Q: How does an antibody grip a largely helical surface where methionines, leucines and tyrosines lie among charged side chains? It has to cover the greasy parts without leaving polar groups short of partners.

The target is a peroxiredoxin from Candidatus Thermoplasmatota: MPEDPIPEDIRKEYEKTMQRAITKKIGTMTIIVMEDTYDKALMAFNLGVAGVEMGMNVSLFFTSRGVNILKKSYKPRRAHWGEAPIAWKESSIKHRGGIVLAELMYQARDMGAHFYACYTSMLSMGVKESMLLDNIKVIRMAEFLGLMLESEIQLVIS

The starting antibody Fv is: VH: QVQLVQSGAEVKKPGASVKVSCKASGYTSDWDAIHWVRQAPGQGLEWMGWIYPAWDAANYAQKVQGRVTMTADTSTSTAYMDLRSLRSDDTAVYYCARPQRPYHTSVWGQGTTVTVSS VL: DIVMTQTPLSLSVTPGQPASISCKSSQSLLLLSGRNLLYWYLQKPGQPPQLLIYEASNRASGVPDRFSGSGSGTDFTLKISRVEAEDVGIYYCMQLRLVRLTFGQGTKVEIK

Predicted complex (target, then binder):
Amino acid sequence: MPEDPIPEDIRKEYEKTMQRAITKKIGTMTIIVMEDTYDKALMAFNLGVAGVEMGMNVSLFFTSRGVNILKKSYKPRRAHWGEAPIAWKESSIKHRGGIVLAELMYQARDMGAHFYACYTSMLSMGVKESMLLDNIKVIRMAEFLGLMLESEIQLVIS
Amino acid sequence: QVQLVQSGAEVKKPGASVKVSCKASGYTSDWDAIHWVRQAPGQGLEWMGWIYPAWDAANYAQKVQGRVTMTADTSTSTAYMDLRSLRSDDTAVYYCARPQRPYHTSVWGQGTTVTVSS
Amino acid sequence: DIVMTQTPLSLSVTPGQPASISCKSSQSLLLLSGRNLLYWYLQKPGQPPQLLIYEASNRASGVPDRFSGSGSGTDFTLKISRVEAEDVGIYYCMQLRLVRLTFGQGTKVEIK
Repeated sequence: MPEDPIPEDIRKEYEKTMQRAITKKIGTMTIIVMEDTYDKALMAFNLGVAGVEMGMNVSLFFTSRGVNILKKSYKPRRAHWGEAPIAWKESSIKHRGGIVLAELMYQARDMGAHFYACYTSMLSMGVKESMLLDNIKVIRMAEFLGLMLESEIQLVIS
Repeated sequence: QVQLVQSGAEVKKPGASVKVSCKASGYTSDWDAIHWVRQAPGQGLEWMGWIYPAWDAANYAQKVQGRVTMTADTSTSTAYMDLRSLRSDDTAVYYCARPQRPYHTSVWGQGTTVTVSS
Repeated sequence: DIVMTQTPLSLSVTPGQPASISCKSSQSLLLLSGRNLLYWYLQKPGQPPQLLIYEASNRASGVPDRFSGSGSGTDFTLKISRVEAEDVGIYYCMQLRLVRLTFGQGTKVEIK
């Protein structure tokens, strides 16, 4: 292999981190996802993938508009209509964005991330359990807060 | 028991199109990606693309970009691969596959032979 | 895309003898969790590929223990301790580090 451009001390720290992750129980990451726009879904799934790649137990809770990400009918879209000057790119962004999101979601699920939908948000939005992707548990915020109490990393994407 | 069952063999002339179906039978998660992989006679496996049926999101291999459309009908648990402007070098066995699922299983269709000849 | 390179491309083996197939990837398939997203498939004549080894070293359900996988990062090996007539076919390594699948060229295993 050619020379590694990464400084030696940083390379050694990466190697120590990998060894610790391999040899000990890894903690829990909990993520609340409140929005369904492309940038928010992308962030949620990127964090989910990073967490499971580190060996963490990752749980994502989709609440408010975030529930829409878990629907069989979900199509990624831009949230901000003030971005109208790029509307001609919208179909291209939807196509590429959907591919990127699907890839990240599959990676996270395949590696063991847990996906939860908020019961109260589903009721208020008229979302039935049959509209959701397979293997989605429907829970209440209080139940997810219980998971957050035991987690090392707690994130909110809003 | 989950199976992927594909449509039958096709013989086509150059310039025509072919649409291969891939139906999931038994219980399955319709929201996992469906990949399409082809194999020309005596050749290795060539990835053609994939579709995430729930979001109708598809990505195609560069070699077939512009000639292929992958779609899915979630109400019938069926994925489709439509290849247009057929050439003789499109002669191959076409597979649909879910290469990994929960519990580390792999599901491949039985293959669909497409022959393109004058 | 991640390029997968298999060696050798062909093996002719006397029944009962061992076989070894190498697979190298152009990028690391190793996750920080310690998992390697490398998969081995056997395609028997006239059949679709079937999974033998998942995540570099784990045998799929129903796969005989004469099959074993090893390696990490970019270098992986499939071993067959004693080749039997039913093992004839083409062996492929495949990566799932990226959803865009890539396969090795295949290794054809034949019986002498």

A: At the start, heavy-chain aromatics gather around target A102, M105 and Y106, while light-chain loops meet target E53, M54 and M111. Every structure and binding change here is a computed prediction, not a measurement. Numbering runs sequentially along each chain.

Q: Does the heavy-chain W31V variant bind more tightly than the starting design?

A: No, it is predicted to bind about as tightly, so the start remains the running best. In CDR-H1, valine keeps tryptophan's contacts with target L133 and D134 and adds K72. Heavy-chain W55 loses a hydrogen bond to the backbone of target Y74, so gains and losses may cancel.

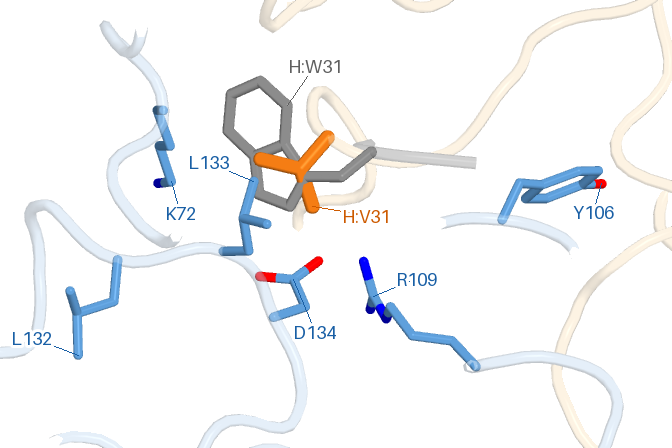
Heavy-chain W31V, with the old side chain gray, the new one orange, and target residues including K72, L133 and D134 blue. These views use one predicted model apiece and draw its polar contacts as dashes; some don't hold up in repeat predictions, and the text doesn't count them.

Q: Could light-chain S33R weaken the interaction?

A: Yes, it is expected to. This CDR-L1 serine shares a backbone-to-backbone hydrogen bond with target E53, whereas the arginine variant cannot be placed reliably. A long, positive side chain may be hard to accommodate here.

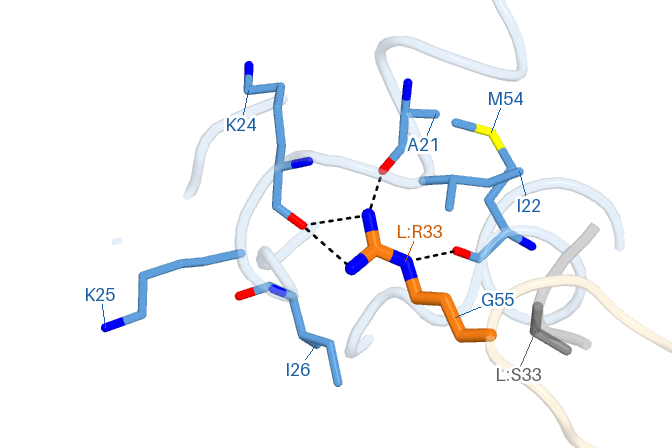
Light-chain S33R near target K24, K25, M54 and G55.

Q: What is the expected outcome of light-chain S33Y/R35I?

A: Binding is likely impaired. In the running best, light-chain S33 bonds to target E53 and light-chain R35 rests against target M111; with both replaced, the binding arrangement becomes uncertain. Bulk at position 33 may again be the trouble, but either mutation could be responsible.

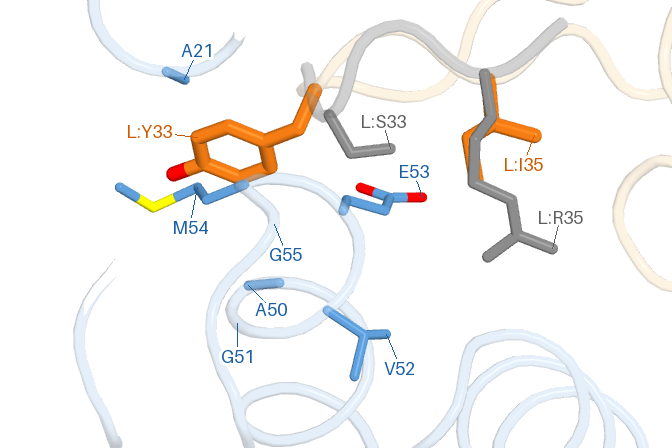
Light-chain S33Y/R35I, laid onto the earlier design's pose, near target E53, M54 and G55.

Q: Does heavy-chain Y52W give tighter binding than the running best?

A: Yes, the predicted binding is tighter, and the mutation is carried forward. This CDR-H2 position touches target A102, M105 and Y106 before and after, and the larger ring plausibly covers that nonpolar patch more fully. Light-chain V99 also gains target Q107, although heavy-chain W50 leaves target A102 and heavy-chain W55 loses its bond to target Y74.

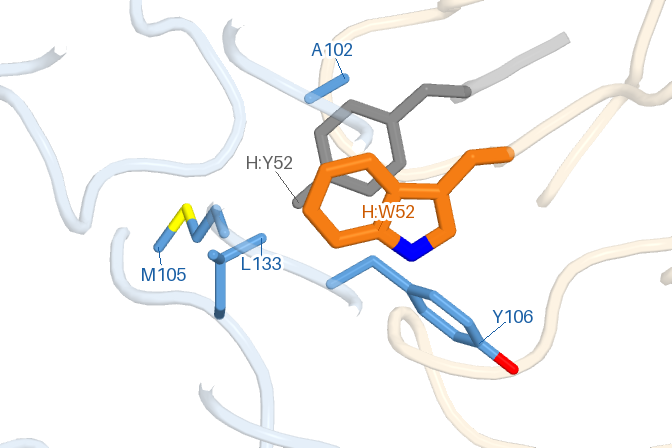
Heavy-chain Y52W with target A102, M105, Y106 and L133.

Q: Could light-chain L32R weaken binding?

A: Yes, the predicted loss is large. This CDR-L1 leucine lies against target M54 and bonds through its backbone to target E53. With arginine, no dependable pose emerges, perhaps because a charged group is a poor partner for methionine.

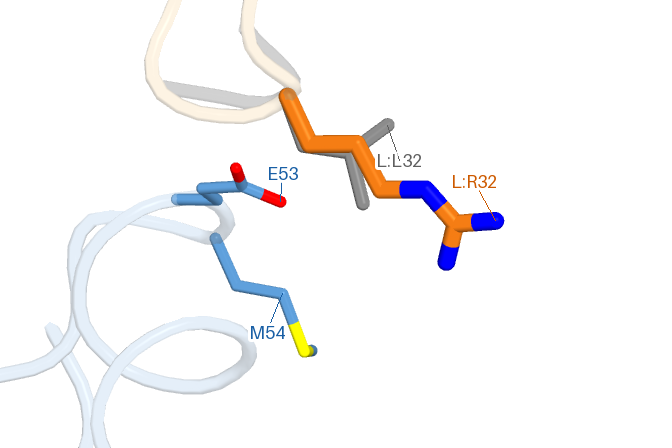
Light-chain L32R, laid onto the earlier design's pose, beside target E53 and M54.

Q: How should light-chain L31H compare with the running best?

A: Binding is expected to be severely impaired. Leucine touches target E53 and M111, while the histidine variant has no clear placement. A flat, polar ring may substitute badly for branched hydrocarbon here.

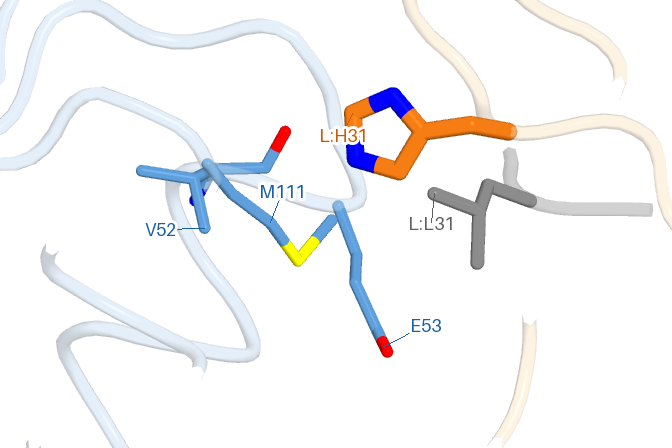
Light-chain L31H with target V52, E53 and M111.

Q: Does the light-chain S33D variant bind more tightly?

A: No, modelled binding is about the same, and serine stays. Aspartate makes no lasting contact, and light-chain positions 32 and 33 both lose their backbone bonds to target E53. New contacts, heavy-chain D30 with target K72 and heavy-chain W31 with target Y106, may compensate. This position seems to accept a short side chain more readily than a long one.

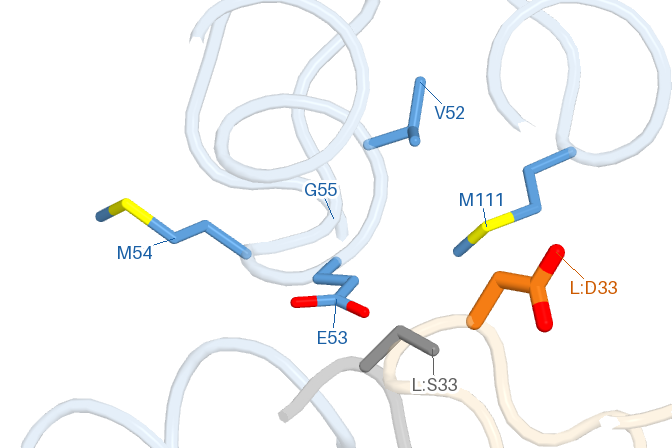
Light-chain S33D near target E53, M54 and G55.

Q: Could heavy-chain W55L weaken the interaction?

A: Yes, it is predicted to weaken it greatly. In the running best, this CDR-H2 tryptophan spans target I69, Y74, L101, A102 and M105 and hydrogen-bonds to the backbone of K71. Leucine offers less surface and no side-chain donor, which may explain why the variant cannot be positioned with confidence.

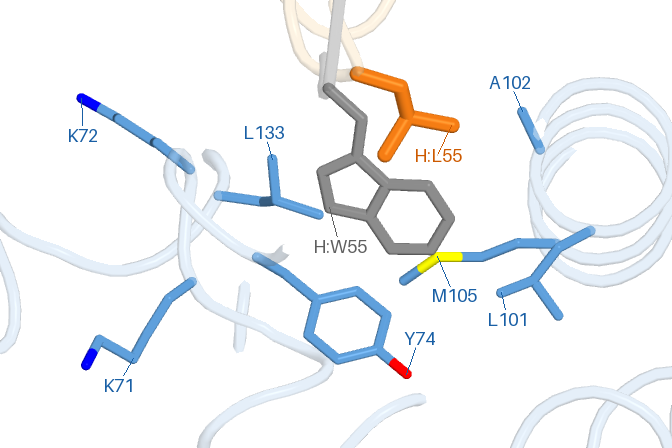
Heavy-chain W55L, laid onto the earlier design's pose, among target Y74, L101, A102 and M105.

Q: What is expected of light-chain L32V?

A: Binding is likely impaired. Valine keeps the backbone bond to target E53 and the contact with M54, so the local contacts do not explain the drop. Its shorter reach may shift the fit: light-chain R35 gains target M111, but heavy-chain W50 loses target Y106 and light-chain V99 loses target Q107.

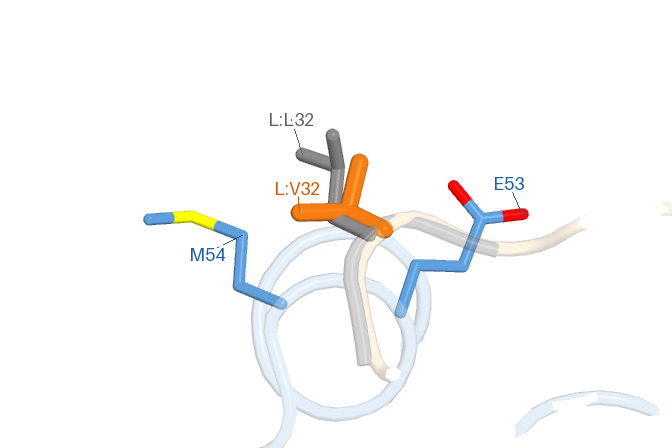
Light-chain L32V beside target E53 and M54.

Q: Does heavy-chain D30H tighten binding?

A: No, predicted binding is far weaker. Despite their like charges, this CDR-H1 aspartate sits against target D134, forming hydrogen bonds that involve each partner's backbone. Histidine leaves the pose unresolved, suggesting that its ring disrupts a close fit worth more than any relief from repulsion.

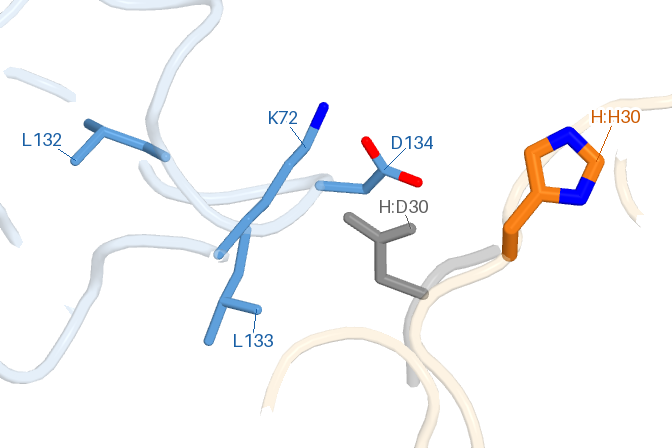
Heavy-chain D30H with target K72, L133 and D134.

Q: Could heavy-chain R101Q/P102R weaken the interaction?

A: Unlikely; it is predicted to strengthen it, and both mutations join the running best. Neither original CDR-H3 residue holds a steady contact. Both replacements touch target D110 and hydrogen-bond to it through their backbones, and the new arginine also bonds to the backbone of target R109 despite their like charges. Removing proline frees a backbone NH, which may help, but the two mutations' contributions cannot be separated.

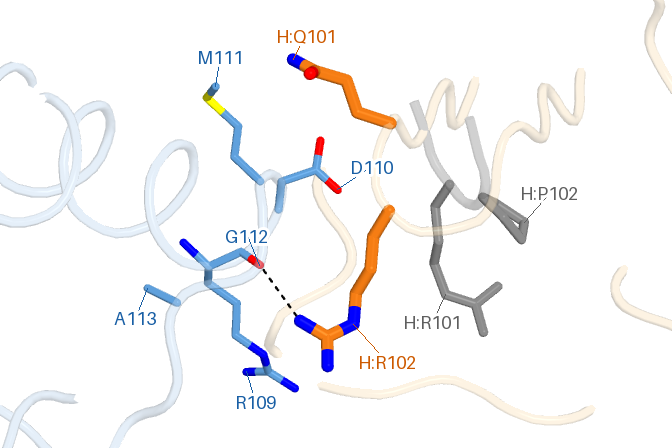
Heavy-chain R101Q/P102R, with the old binder laid onto the new pose, near target R109, D110 and A113.

Q: What is the outlook for light-chain L98N?

A: Binding is expected to improve, so it is kept. In CDR-L3, leucine has no stable target contact, and asparagine only grazes target Q107. Heavy-chain W52 gains target L133, while other contacts slip away. An amide may suit the polar neighbor, but the contacts offer little explanation.

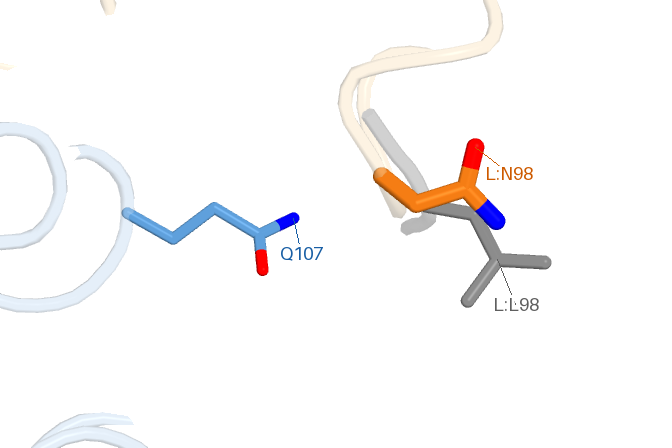
Light-chain L98N beside target Q107.

Q: Does the heavy-chain A33V variant bind more tightly than the running best?

A: No, about as tightly in the prediction, so alanine remains. Either residue at this CDR-H1 position touches target Y106. With valine, heavy-chain W50 trades target Y106 for target I99 and heavy-chain W52 loses target L133, so the extra bulk seems merely to rearrange the packing.

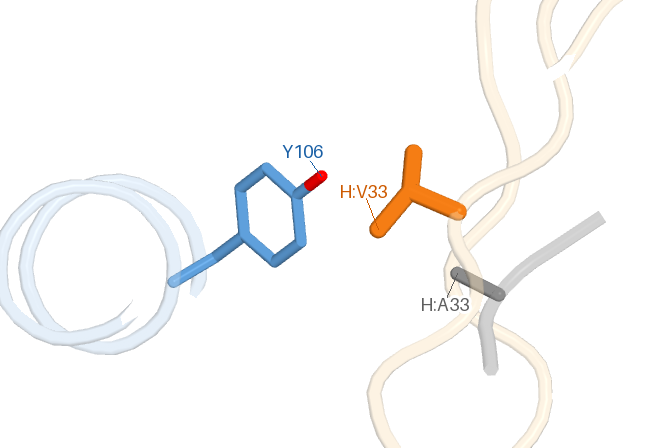
Heavy-chain A33V beside target Y106.

Q: Could heavy-chain P99I weaken binding?

A: Unlikely; modelled binding strengthens, and this variant becomes the running best. Proline only brushes target Y106, and isoleucine brushes both Y106 and D110, while heavy-chain W31 stops packing against target D134. Such faint contacts hardly explain the gain; removing proline's constraint may let CDR-H3 settle better.

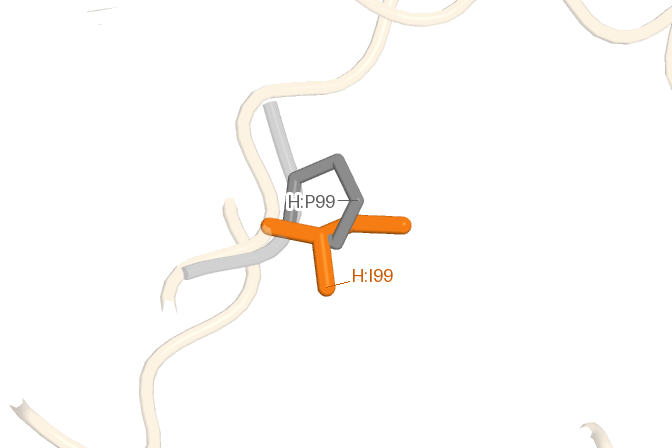
Heavy-chain P99I, with no target residue close enough to be drawn.

Q: How is light-chain L31A expected to fare?

A: Binding is likely impaired. Leucine presses against target E53, which alanine scarcely reaches. Together with the histidine result, this suggests that the position needs both length and aliphatic character.

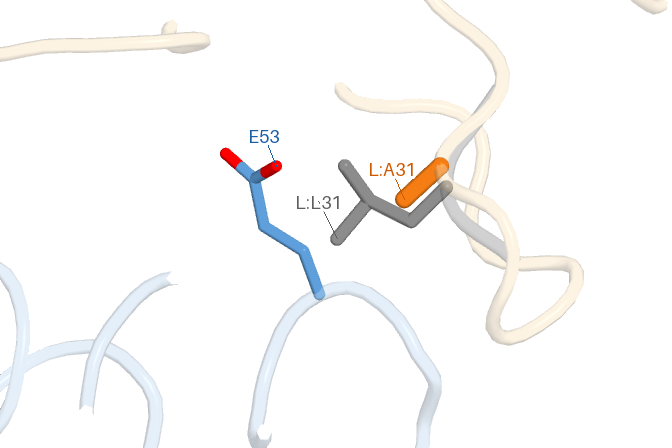
Light-chain L31A, with the old binder laid onto the new pose, beside target E53.

Q: Does heavy-chain W31Y/R102F give tighter binding?

A: No, predicted binding is much weaker. Heavy-chain W31 now touches target M105, Y106, R109, F115 and L133 and bonds to the backbone of D134; tyrosine retains only R109. Phenylalanine keeps the backbone bonds to target D110 and moves against M111 and G112, but loses arginine's bonds to the backbones of target R109 and A113. The salt bridge from heavy-chain D30 to target K72 also disappears. Both mutations remove contacts, so neither can be blamed alone.

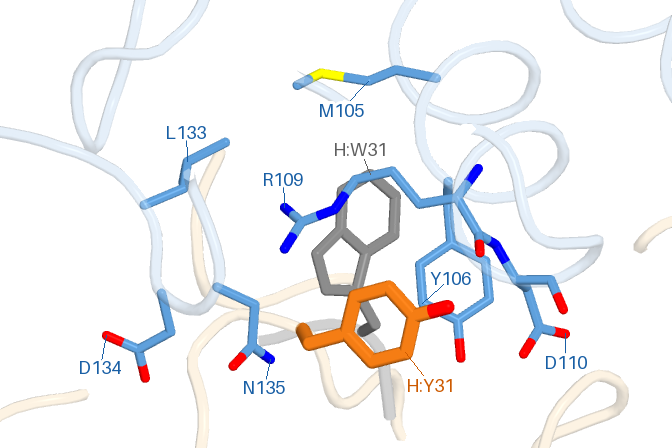
Heavy-chain W31Y among target M105, Y106, R109, L133 and D134.

Q: Which design comes out best overall?

A: The one carrying heavy-chain Y52W/P99I/R101Q/P102R and light-chain L98N. It is predicted to bind far better than the start, with a confidently modelled interface.

Its sequence is: VH: QVQLVQSGAEVKKPGASVKVSCKASGYTSDWDAIHWVRQAPGQGLEWMGWIWPAWDAANYAQKVQGRVTMTADTSTSTAYMDLRSLRSDDTAVYYCARIQQRYHTSVWGQGTTVTVSS VL: DIVMTQTPLSLSVTPGQPASISCKSSQSLLLLSGRNLLYWYLQKPGQPPQLLIYEASNRASGVPDRFSGSGSGTDFTLKISRVEAEDVGIYYCMQLRNVRLTFGQGTKVEIK

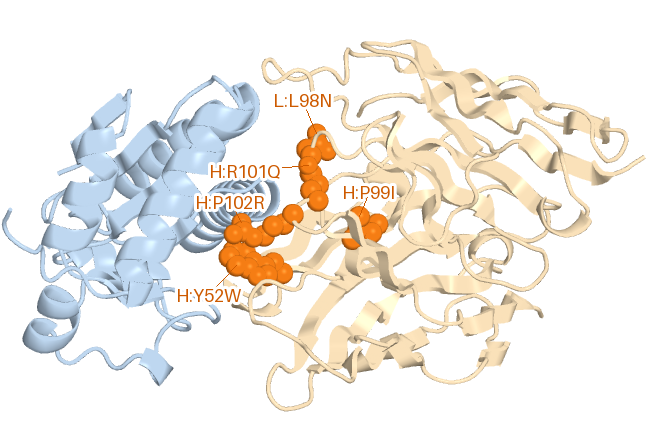
The final complex, with the target pale blue, the binder pale orange, and side chains that differ from the start as orange spheres.

Q: What does this target want from a binder?

A: The predictions favor broad aromatics around target A102, M105 and Y106, especially tryptophans at heavy-chain 52 and 55. Heavy-chain W31 also makes extensive contacts in the final design, although valine is tolerated in the starting one.

Around that core, they favor hydrogen bonding: heavy-chain D30 beside target K72 and D134, and the heavy-chain Q101 and R102 pair along target R109 and D110. Isoleucine at heavy-chain 99 and asparagine at light-chain 98 help for less evident reasons. At target E53 and M54, the preference is for leucines at light-chain 31 and 32 and a small residue at 33, with light-chain R97 supplying a salt bridge to target E53.

The predictions argue against shortening those leucines or making them polar, putting bulk at light-chain 33, shrinking heavy-chain W55, or combining heavy-chain W31Y/R102F. They also caution against replacing a residue just because a like charge lies nearby, since its hydrogen bonds may matter more.